Biochemist: A lone tryptophan sits in a loop of the binding site on our target, the land-plant exosome complex component CSL4.

The target sequence is MAMEVAEEEEGKEVMVTPGEVLGKASNLIPGKGAYVAPHNNTVYASLSGRRTLIPPPSPDSPDQRPTVEVTGHKAHGAVPEPGSIVIARITKVMARMASADIMCVGPKSVREKFTGTIRQQDVRATEIDKVDMHLSFRPGDIVRALVLSLGDARAYYLSTAKNELGVVSADSIAGATMVPISWTEMQCPLTGQIEQRKVAKVGG

The starting minibinder is SEEIRRQHAEIVREVIRDVLYAIKKLDPDFTEEDVQRILRAVQKMNLEELPAVLKRAMRELYRLMAENQ

A model of the two together, with the target as the first chain:
Amino acid sequence: MAMEVAEEEEGKEVMVTPGEVLGKASNLIPGKGAYVAPHNNTVYASLSGRRTLIPPPSPDSPDQRPTVEVTGHKAHGAVPEPGSIVIARITKVMARMASADIMCVGPKSVREKFTGTIRQQDVRATEIDKVDMHLSFRPGDIVRALVLSLGDARAYYLSTAKNELGVVSADSIAGATMVPISWTEMQCPLTGQIEQRKVAKVGG
Amino acid sequence: SEEIRRQHAEIVREVIRDVLYAIKKLDPDFTEEDVQRILRAVQKMNLEELPAVLKRAMRELYRLMAENQ
Repeated sequence: MAMEVAEEEEGKEVMVTPGEVLGKASNLIPGKGAYVAPHNNTVYASLSGRRTLIPPPSPDSPDQRPTVEVTGHKAHGAVPEPGSIVIARITKVMARMASADIMCVGPKSVREKFTGTIRQQDVRATEIDKVDMHLSFRPGDIVRALVLSLGDARAYYLSTAKNELGVVSADSIAGATMVPISWTEMQCPLTGQIEQRKVAKVGG
Repeated sequence: SEEIRRQHAEIVREVIRDVLYAIKKLDPDFTEEDVQRILRAVQKMNLEELPAVLKRAMRELYRLMAENQ
């Protein structure tokens, strides 16, 4: 968990913006999302997105230059997978479940709208039968959650059953952003009123 | 307690970082330098200051996602 920065650097494709230099046409074939400026033989990104290099089709090819492609966020936007950490906004709270819109998978925007469901048994690791959903989340809360499974058609089961998962930001009834006073309680700074939430904490 | 507040603030900072990088992917005018400038400021903020940054970043991400839908 404390390795988030290192993980981004180690396992990630290079992200670029339009007009960014990708290299020289003498060394690169421009593919999708790239173009060559004729006056300086320089390959530029024409889209924002993930830069990838495609090797030549064989070692025997007469042209050994790799092809550079830039794919927009729609083509390479994140899809939630089991084990992914997501940032979601709670949209509805019911007696045995809460619905949420998934906004990010880690540091990546999602490709399209995905819906998550936090079931009563997935709110915390212990005493799951005593969980009250309406005392855990409210509509509008920003939560950090783990994807448990690929559900049907962009619907996912989410868990907050780890210490580092749960409510990251919540507004009080008075409209002020609350501050945690325990792992189950947040307090409105304007009114002093206390509301219960499943609060996220450091866990890694 | 102070320990709870400290631990929660670390989570909020991690979430802010993720949202800023999501914004960077969608906004060609938002650069790595912008991300790092904000993250340096965020590192020094107390718990009362962090939610405003997160809320603004989430609103911007939502706006960019709607424009790109």

How do they meet?

Structural biologist: Every structure and change in binding here is a prediction, with no measurement behind it. Binder helices 1 and 3 lie across the target's strands and loops, with helix 1 running from that tryptophan, Trp183, past Val168 to Pro107. Each design is compared with the best so far, the working design.

Biochemist: Tell me plainly whether p.Ile11Asp helps or harms binding.

Structural biologist: It harms predicted binding badly. In helix 1, Ile11 rests against target Glu164, Ala200, Lys201 and Val202. With aspartate, the binder cannot be placed reliably, probably because burying a charge in this spot is costly.

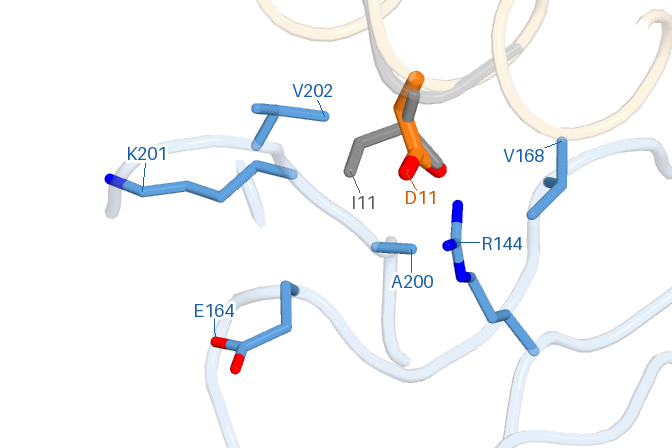
The p.Ile11Asp swap, with the old side chain gray, the new one orange, and target residues including Glu164, Ala200 and Val202 blue. Each close-up shows one of several predicted models, with close polar atoms joined by dashes; the description keeps to bonds found in a majority of the models.

Biochemist: Quick question: does p.Asp18Pro make it bind better?

Structural biologist: No, it is predicted to bind far worse. Asp18 lies against target Gly106 and Pro107, while the variant has no trustworthy binding arrangement. Proline lacks a backbone amide hydrogen and likely disrupts helix 1.

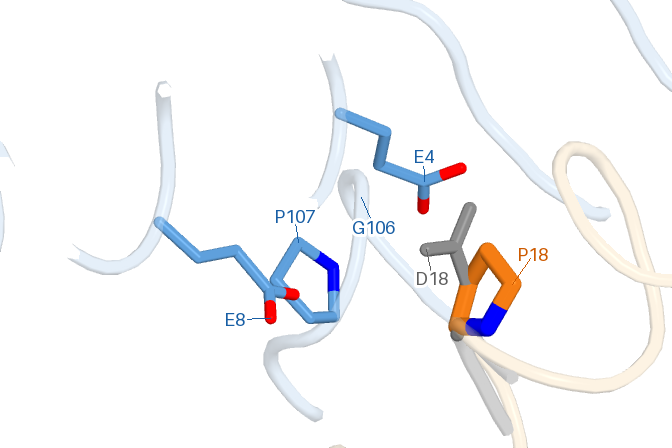
The p.Asp18Pro variant laid onto the earlier pose, near target Gly106 and Pro107.

Biochemist: True or false: p.Leu26Tyr makes a weaker binder.

Structural biologist: False; modelled binding barely shifts. Leu26, late in helix 1, touches target His73 and Ser109. Tyrosine trades His73 for a hydrogen bond to the target's Val110 backbone, but the binder moves and its Arg5 leaves target Val179. Gains and losses may cancel.

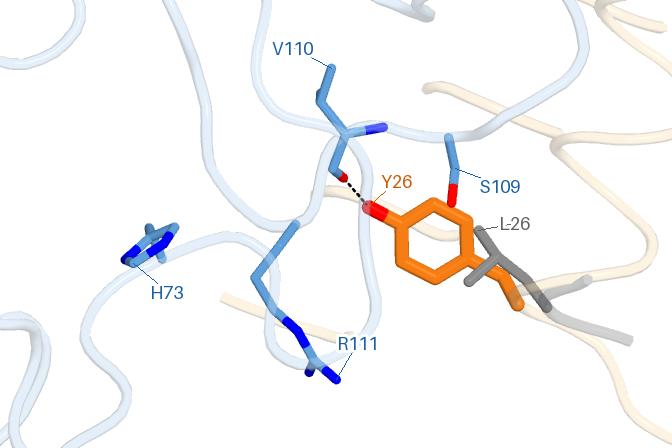
The p.Leu26Tyr swap beside target His73, Ser109 and Val110.

Biochemist: Up, down, or flat: binding after p.Met65Asp?

Structural biologist: Up, in the prediction, so this becomes the working design. Both side chains at this helix 3 position only graze target Met103 and Val110, so the contacts don't explain the gain.

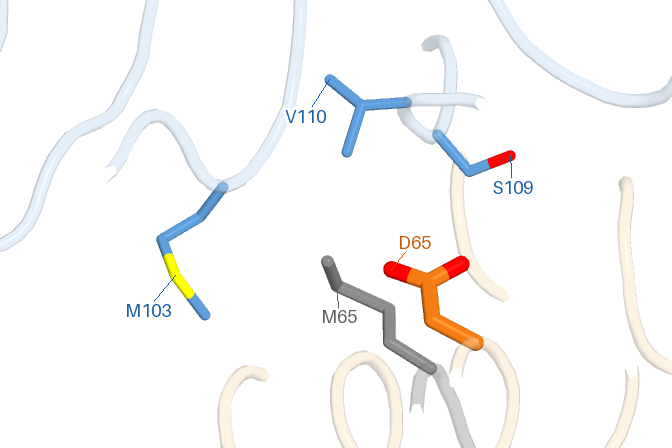
The p.Met65Asp swap near target Met103 and Val110.

Biochemist: For p.Tyr62Glu, which direction does binding take, if any?

Structural biologist: Sharply upward, as computed, and the swap is kept. Tyr62 in helix 3 leans on target Met103. Glutamate preserves that contact and adds a salt bridge to target Arg89, a pairing of opposite charges that probably drives the gain.

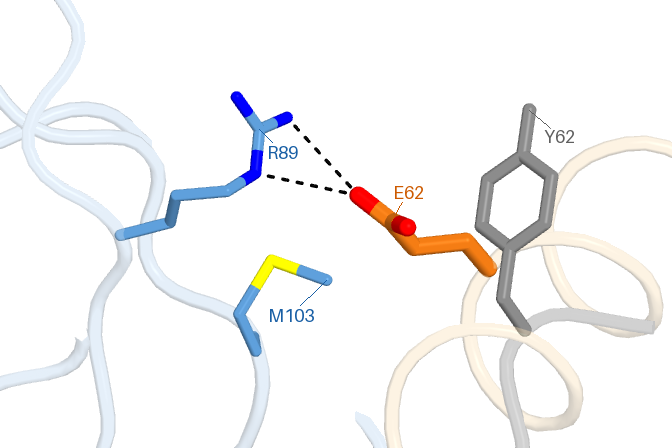
The p.Tyr62Glu swap with target Arg89 and Met103.

Biochemist: Plainly, does p.Ile11Phe help or harm?

Structural biologist: It does severe harm to predicted binding. In the working design, Ile11 nestles among target Arg144, Ala200, Lys201 and Val202; phenylalanine leaves the binder's placement uncertain. Being hydrophobic apparently isn't enough, and the ring may be too bulky.

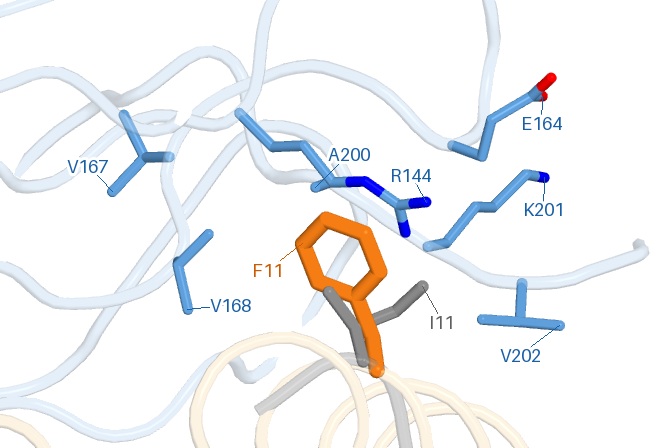
The p.Ile11Phe swap among target Arg144, Ala200, Lys201 and Val202.

Biochemist: Does p.Lys25Glu/p.Met58Val make it bind better?

Structural biologist: Yes, predicted binding goes up, and both swaps carry forward. Lys25 in helix 1 only brushes the target, whereas glutamate lies against target Lys108 and hydrogen-bonds to Ser109's side chain and backbone. In helix 3, Val58 keeps methionine's contacts with target Met103 and Ile142 but loses Ile87. Binder Leu47 also leaves target Val179 and Pro180. An acid plausibly suits the Lys108 loop, though neither swap can be credited alone.

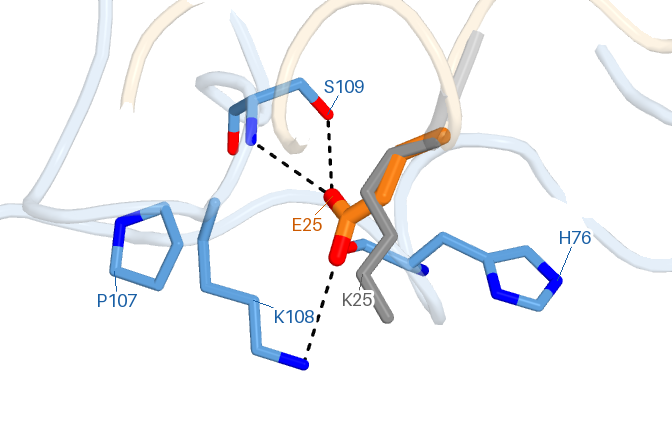
The p.Lys25Glu swap beside target Pro107, Lys108 and Ser109.

Biochemist: True or false: p.Asp18Leu/p.Glu62Lys weakens binding.

Structural biologist: True, it is modelled as weaker. Leu18 adds target Ile87 to aspartate's contacts, but Lys62 puts a positive charge beside target Arg89 in place of the salt bridge. Binder Glu14 also loses its bridge to target Arg144. Repulsion is a likely contributor, although the swaps aren't separated.

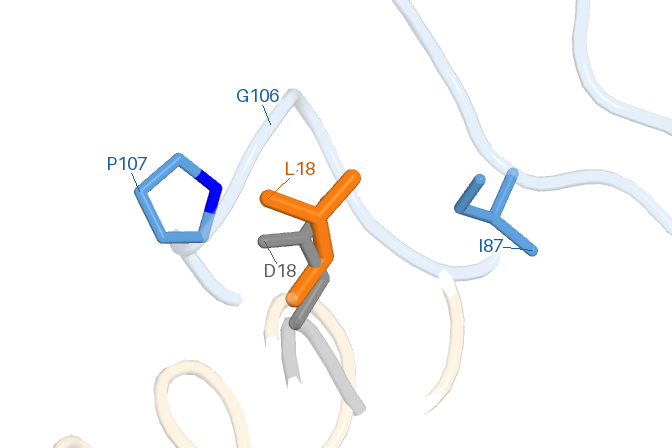
The p.Asp18Leu swap near target Ile87, Gly106 and Pro107.

Biochemist: Up, down, or flat after p.Ile4His?

Structural biologist: Flat, by prediction. Early in helix 1, histidine retains isoleucine's contacts with target Ile181, Ser182 and Trp183 and adds a hydrogen bond to Lys201. That bond may merely replace one to water.

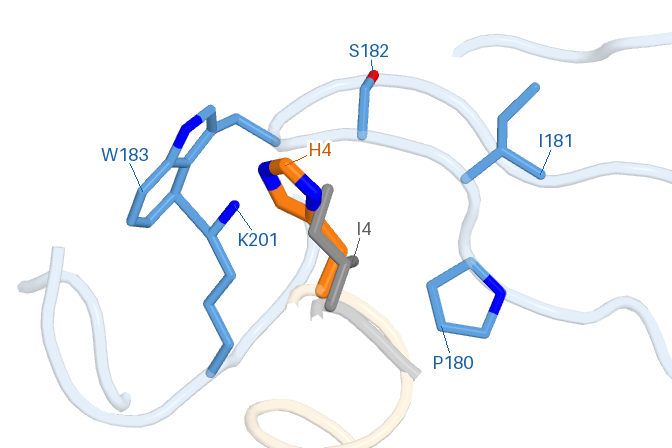
The p.Ile4His swap with target Ile181, Trp183 and Lys201.

Biochemist: For p.Lys55Leu/p.Leu61Ile, give the direction of any change.

Structural biologist: Downward: computed binding deteriorates. Lys55 forms a salt bridge with target Asp171 and a hydrogen bond with Thr177, and leucine can make neither. Also in helix 3, Leu61 rests on target Met103 and Cys104, while isoleucine scarcely reaches Met103. Either loss could matter, despite new contacts along helix 1.

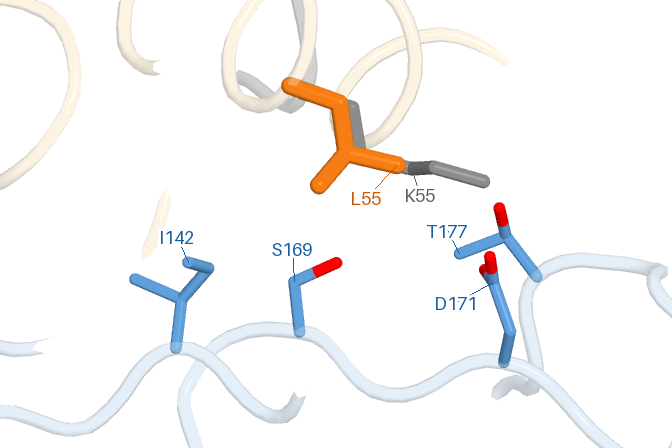
The p.Lys55Leu swap near target Asp171 and Thr177, with the old binder laid onto the new pose.

Biochemist: Does p.Arg5Gln help or harm?

Structural biologist: Neither, really, in the prediction. Arg5 in helix 1 touches target Pro180, and glutamine reaches Val179 as well. The positive charge seems dispensable beside these nonpolar residues.

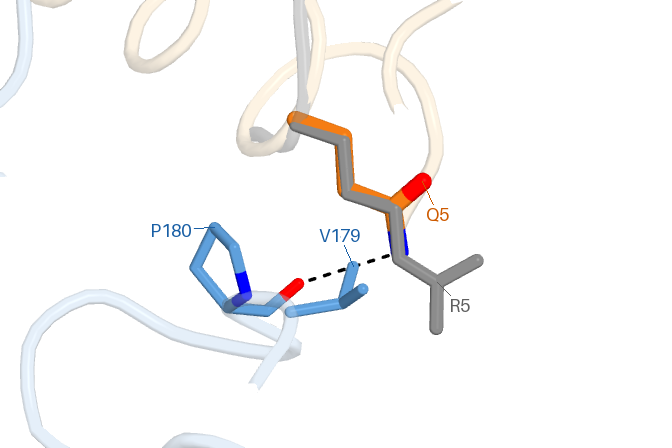
The p.Arg5Gln swap near target Val179 and Pro180, with the old binder laid onto the new pose.

Biochemist: Quickly, does p.Ala22Thr improve binding?

Structural biologist: No, it is expected to bind worse. Ala22 in helix 1 touches target Ser109 and shares a backbone hydrogen bond with Pro107. Threonine keeps both, bonds again to Pro107 and reaches target Cys104 and Lys108. However, binder Glu25, Lys55 and Leu61 each lose an interaction. The branched side chain may disturb a close fit, and it favors helices less than alanine does.

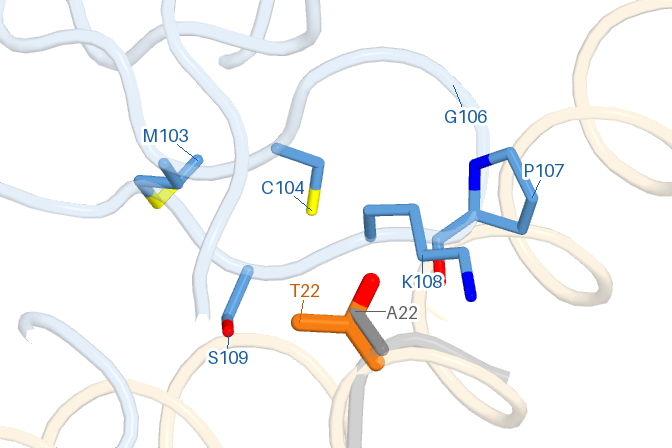
The p.Ala22Thr swap beside target Cys104, Pro107, Lys108 and Ser109.

Biochemist: True or false: p.Glu25Gln/p.Glu62Met makes a weaker binder.

Structural biologist: True, predicted binding weakens. Gln25 preserves glutamate's contacts and adds a backbone hydrogen bond to target His73. Met62 touches target Arg89 and Met103 but cannot form the salt bridge. That loss is the likelier cause, though removing the charge at binder position 25 could contribute.

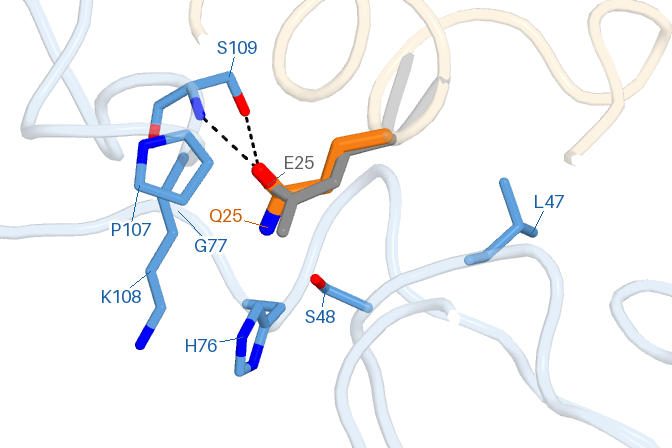
The p.Glu25Gln swap near target Lys108 and Ser109, with the old binder laid onto the new pose.

Biochemist: Up, down, or flat with p.Lys55Asn?

Structural biologist: Flat, as modelled. Asparagine gives up lysine's bridge to target Asp171 but hydrogen-bonds to both Thr177 and Ser169. A neutral polar group can apparently stand in for the charge.

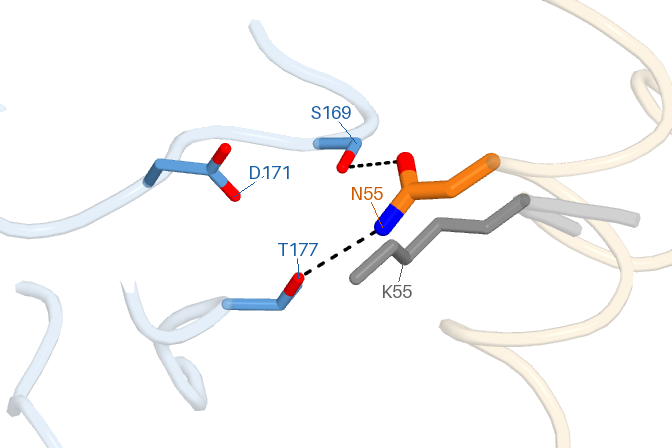
The p.Lys55Asn swap with target Ser169, Asp171 and Thr177.

Biochemist: Which way, if any, does p.Glu10Asp/p.Leu26His move binding?

Structural biologist: No real change is predicted. In helix 1, position 10 still touches target Val202, and position 26 still touches target Ser109. New contacts elsewhere, including binder Gln69 bonding to the target's Glu112 backbone, bring no evident benefit.

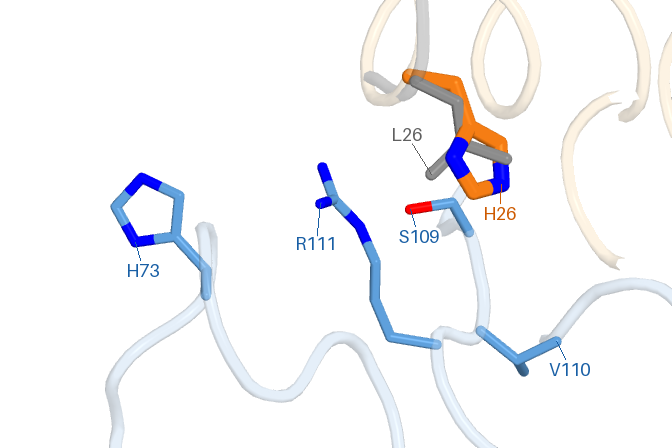
The p.Leu26His swap near target His73, Ser109 and Arg111.

Biochemist: Tell me whether p.Gln7His helps or harms.

Structural biologist: Neither, as computed. Gln7 in helix 1 lies against target Trp183 and Val202, and histidine keeps only Val202. Reaching the tryptophan from here seems optional.

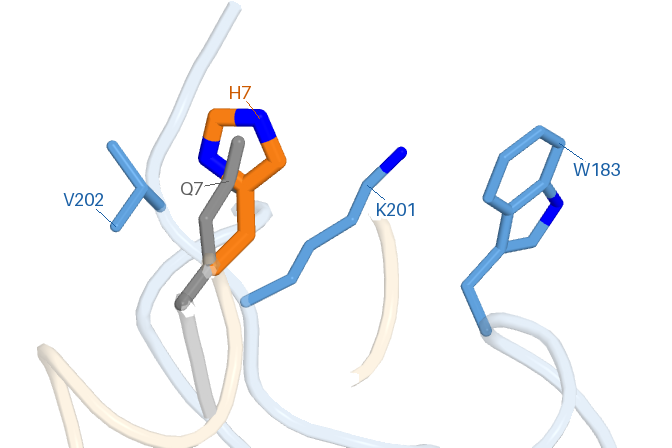
The p.Gln7His swap beside target Trp183 and Val202.

Biochemist: Does p.Pro51Leu make it bind better?

Structural biologist: Yes, predicted binding rises, and the swap joins the working design. Pro51 in helix 3 touches target Thr177, while leucine also reaches Ser169. Among other shifts, binder Leu47 regains target Val179. Fuller packing or a steadier helix could be responsible.

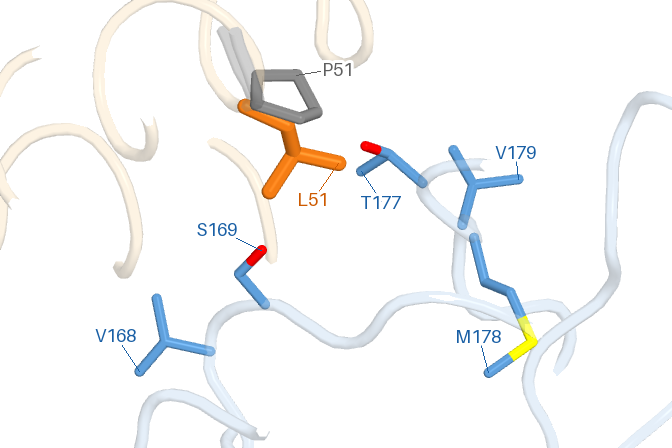
The p.Pro51Leu swap near target Ser169, Thr177 and Val179.

Biochemist: True or false: p.Val15Trp weakens binding.

Structural biologist: True, and the predicted loss is large. Val15, midway along helix 1, fits against target Ile87 and Val168. Tryptophan additionally reaches target Val143 and Arg144, but binder Ile11, Ala22 and Leu26 each lose a contact. The big ring probably wedges the surfaces apart.

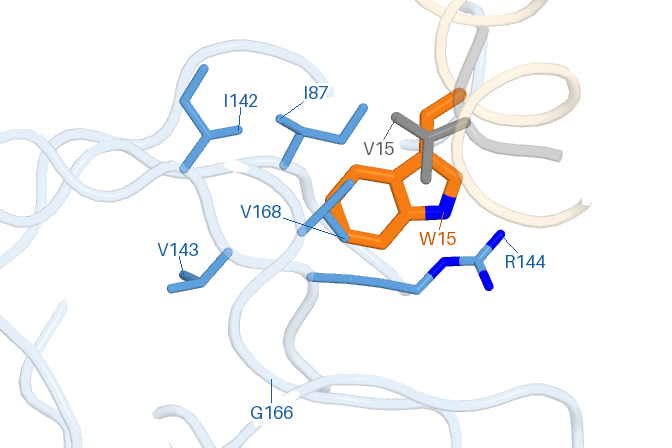
The p.Val15Trp swap among target Ile87, Val143, Arg144 and Val168.

Biochemist: Which design ranks best overall?

Structural biologist: The one carrying p.Lys25Glu/p.Pro51Leu/p.Met58Val/p.Tyr62Glu/p.Met65Asp. It is predicted to bind far better than the start, with a confidently modelled interface.

Its sequence is SEEIRRQHAEIVREVIRDVLYAIKELDPDFTEEDVQRILRAVQKMNLEELLAVLKRAVRELERLDAENQ

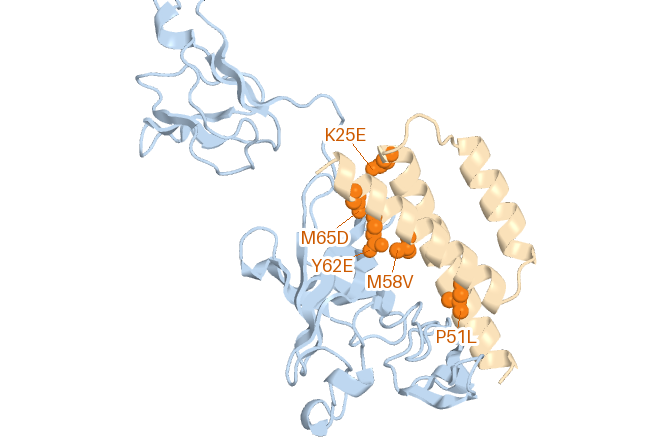
The whole final complex, with the target pale blue, the binder pale orange, and side chains that differ from the start as orange spheres.

Biochemist: So what does this target want from a binder?

Structural biologist: Along helix 1, the predictions favor modestly sized nonpolar side chains: Ile11 against target Ala200 and Val202, Val15 against target Ile87 and Val168, and little Ala22 beside the target's Pro107 loop. Binder His8 hydrogen-bonds to the target backbone and binder Glu14 pairs with target Arg144, though no swap tests either.

Along helix 3, they favor glutamate at 62 facing target Arg89, leucine over proline at 51, probably a hydrogen-bonding side chain at 55, and, for unclear reasons, aspartate over methionine at 65. Binder Glu25 and Val58 are supported only as a pair, while positions 4, 5, 7, 10 and 26 tolerate the swaps tried.

The predictions argue against an acid or an aromatic ring at binder position 11, great bulk at 15, proline at 18, threonine at 22 and, probably, a positive charge at 62. They favor matched size and charge over simply touching more of the target.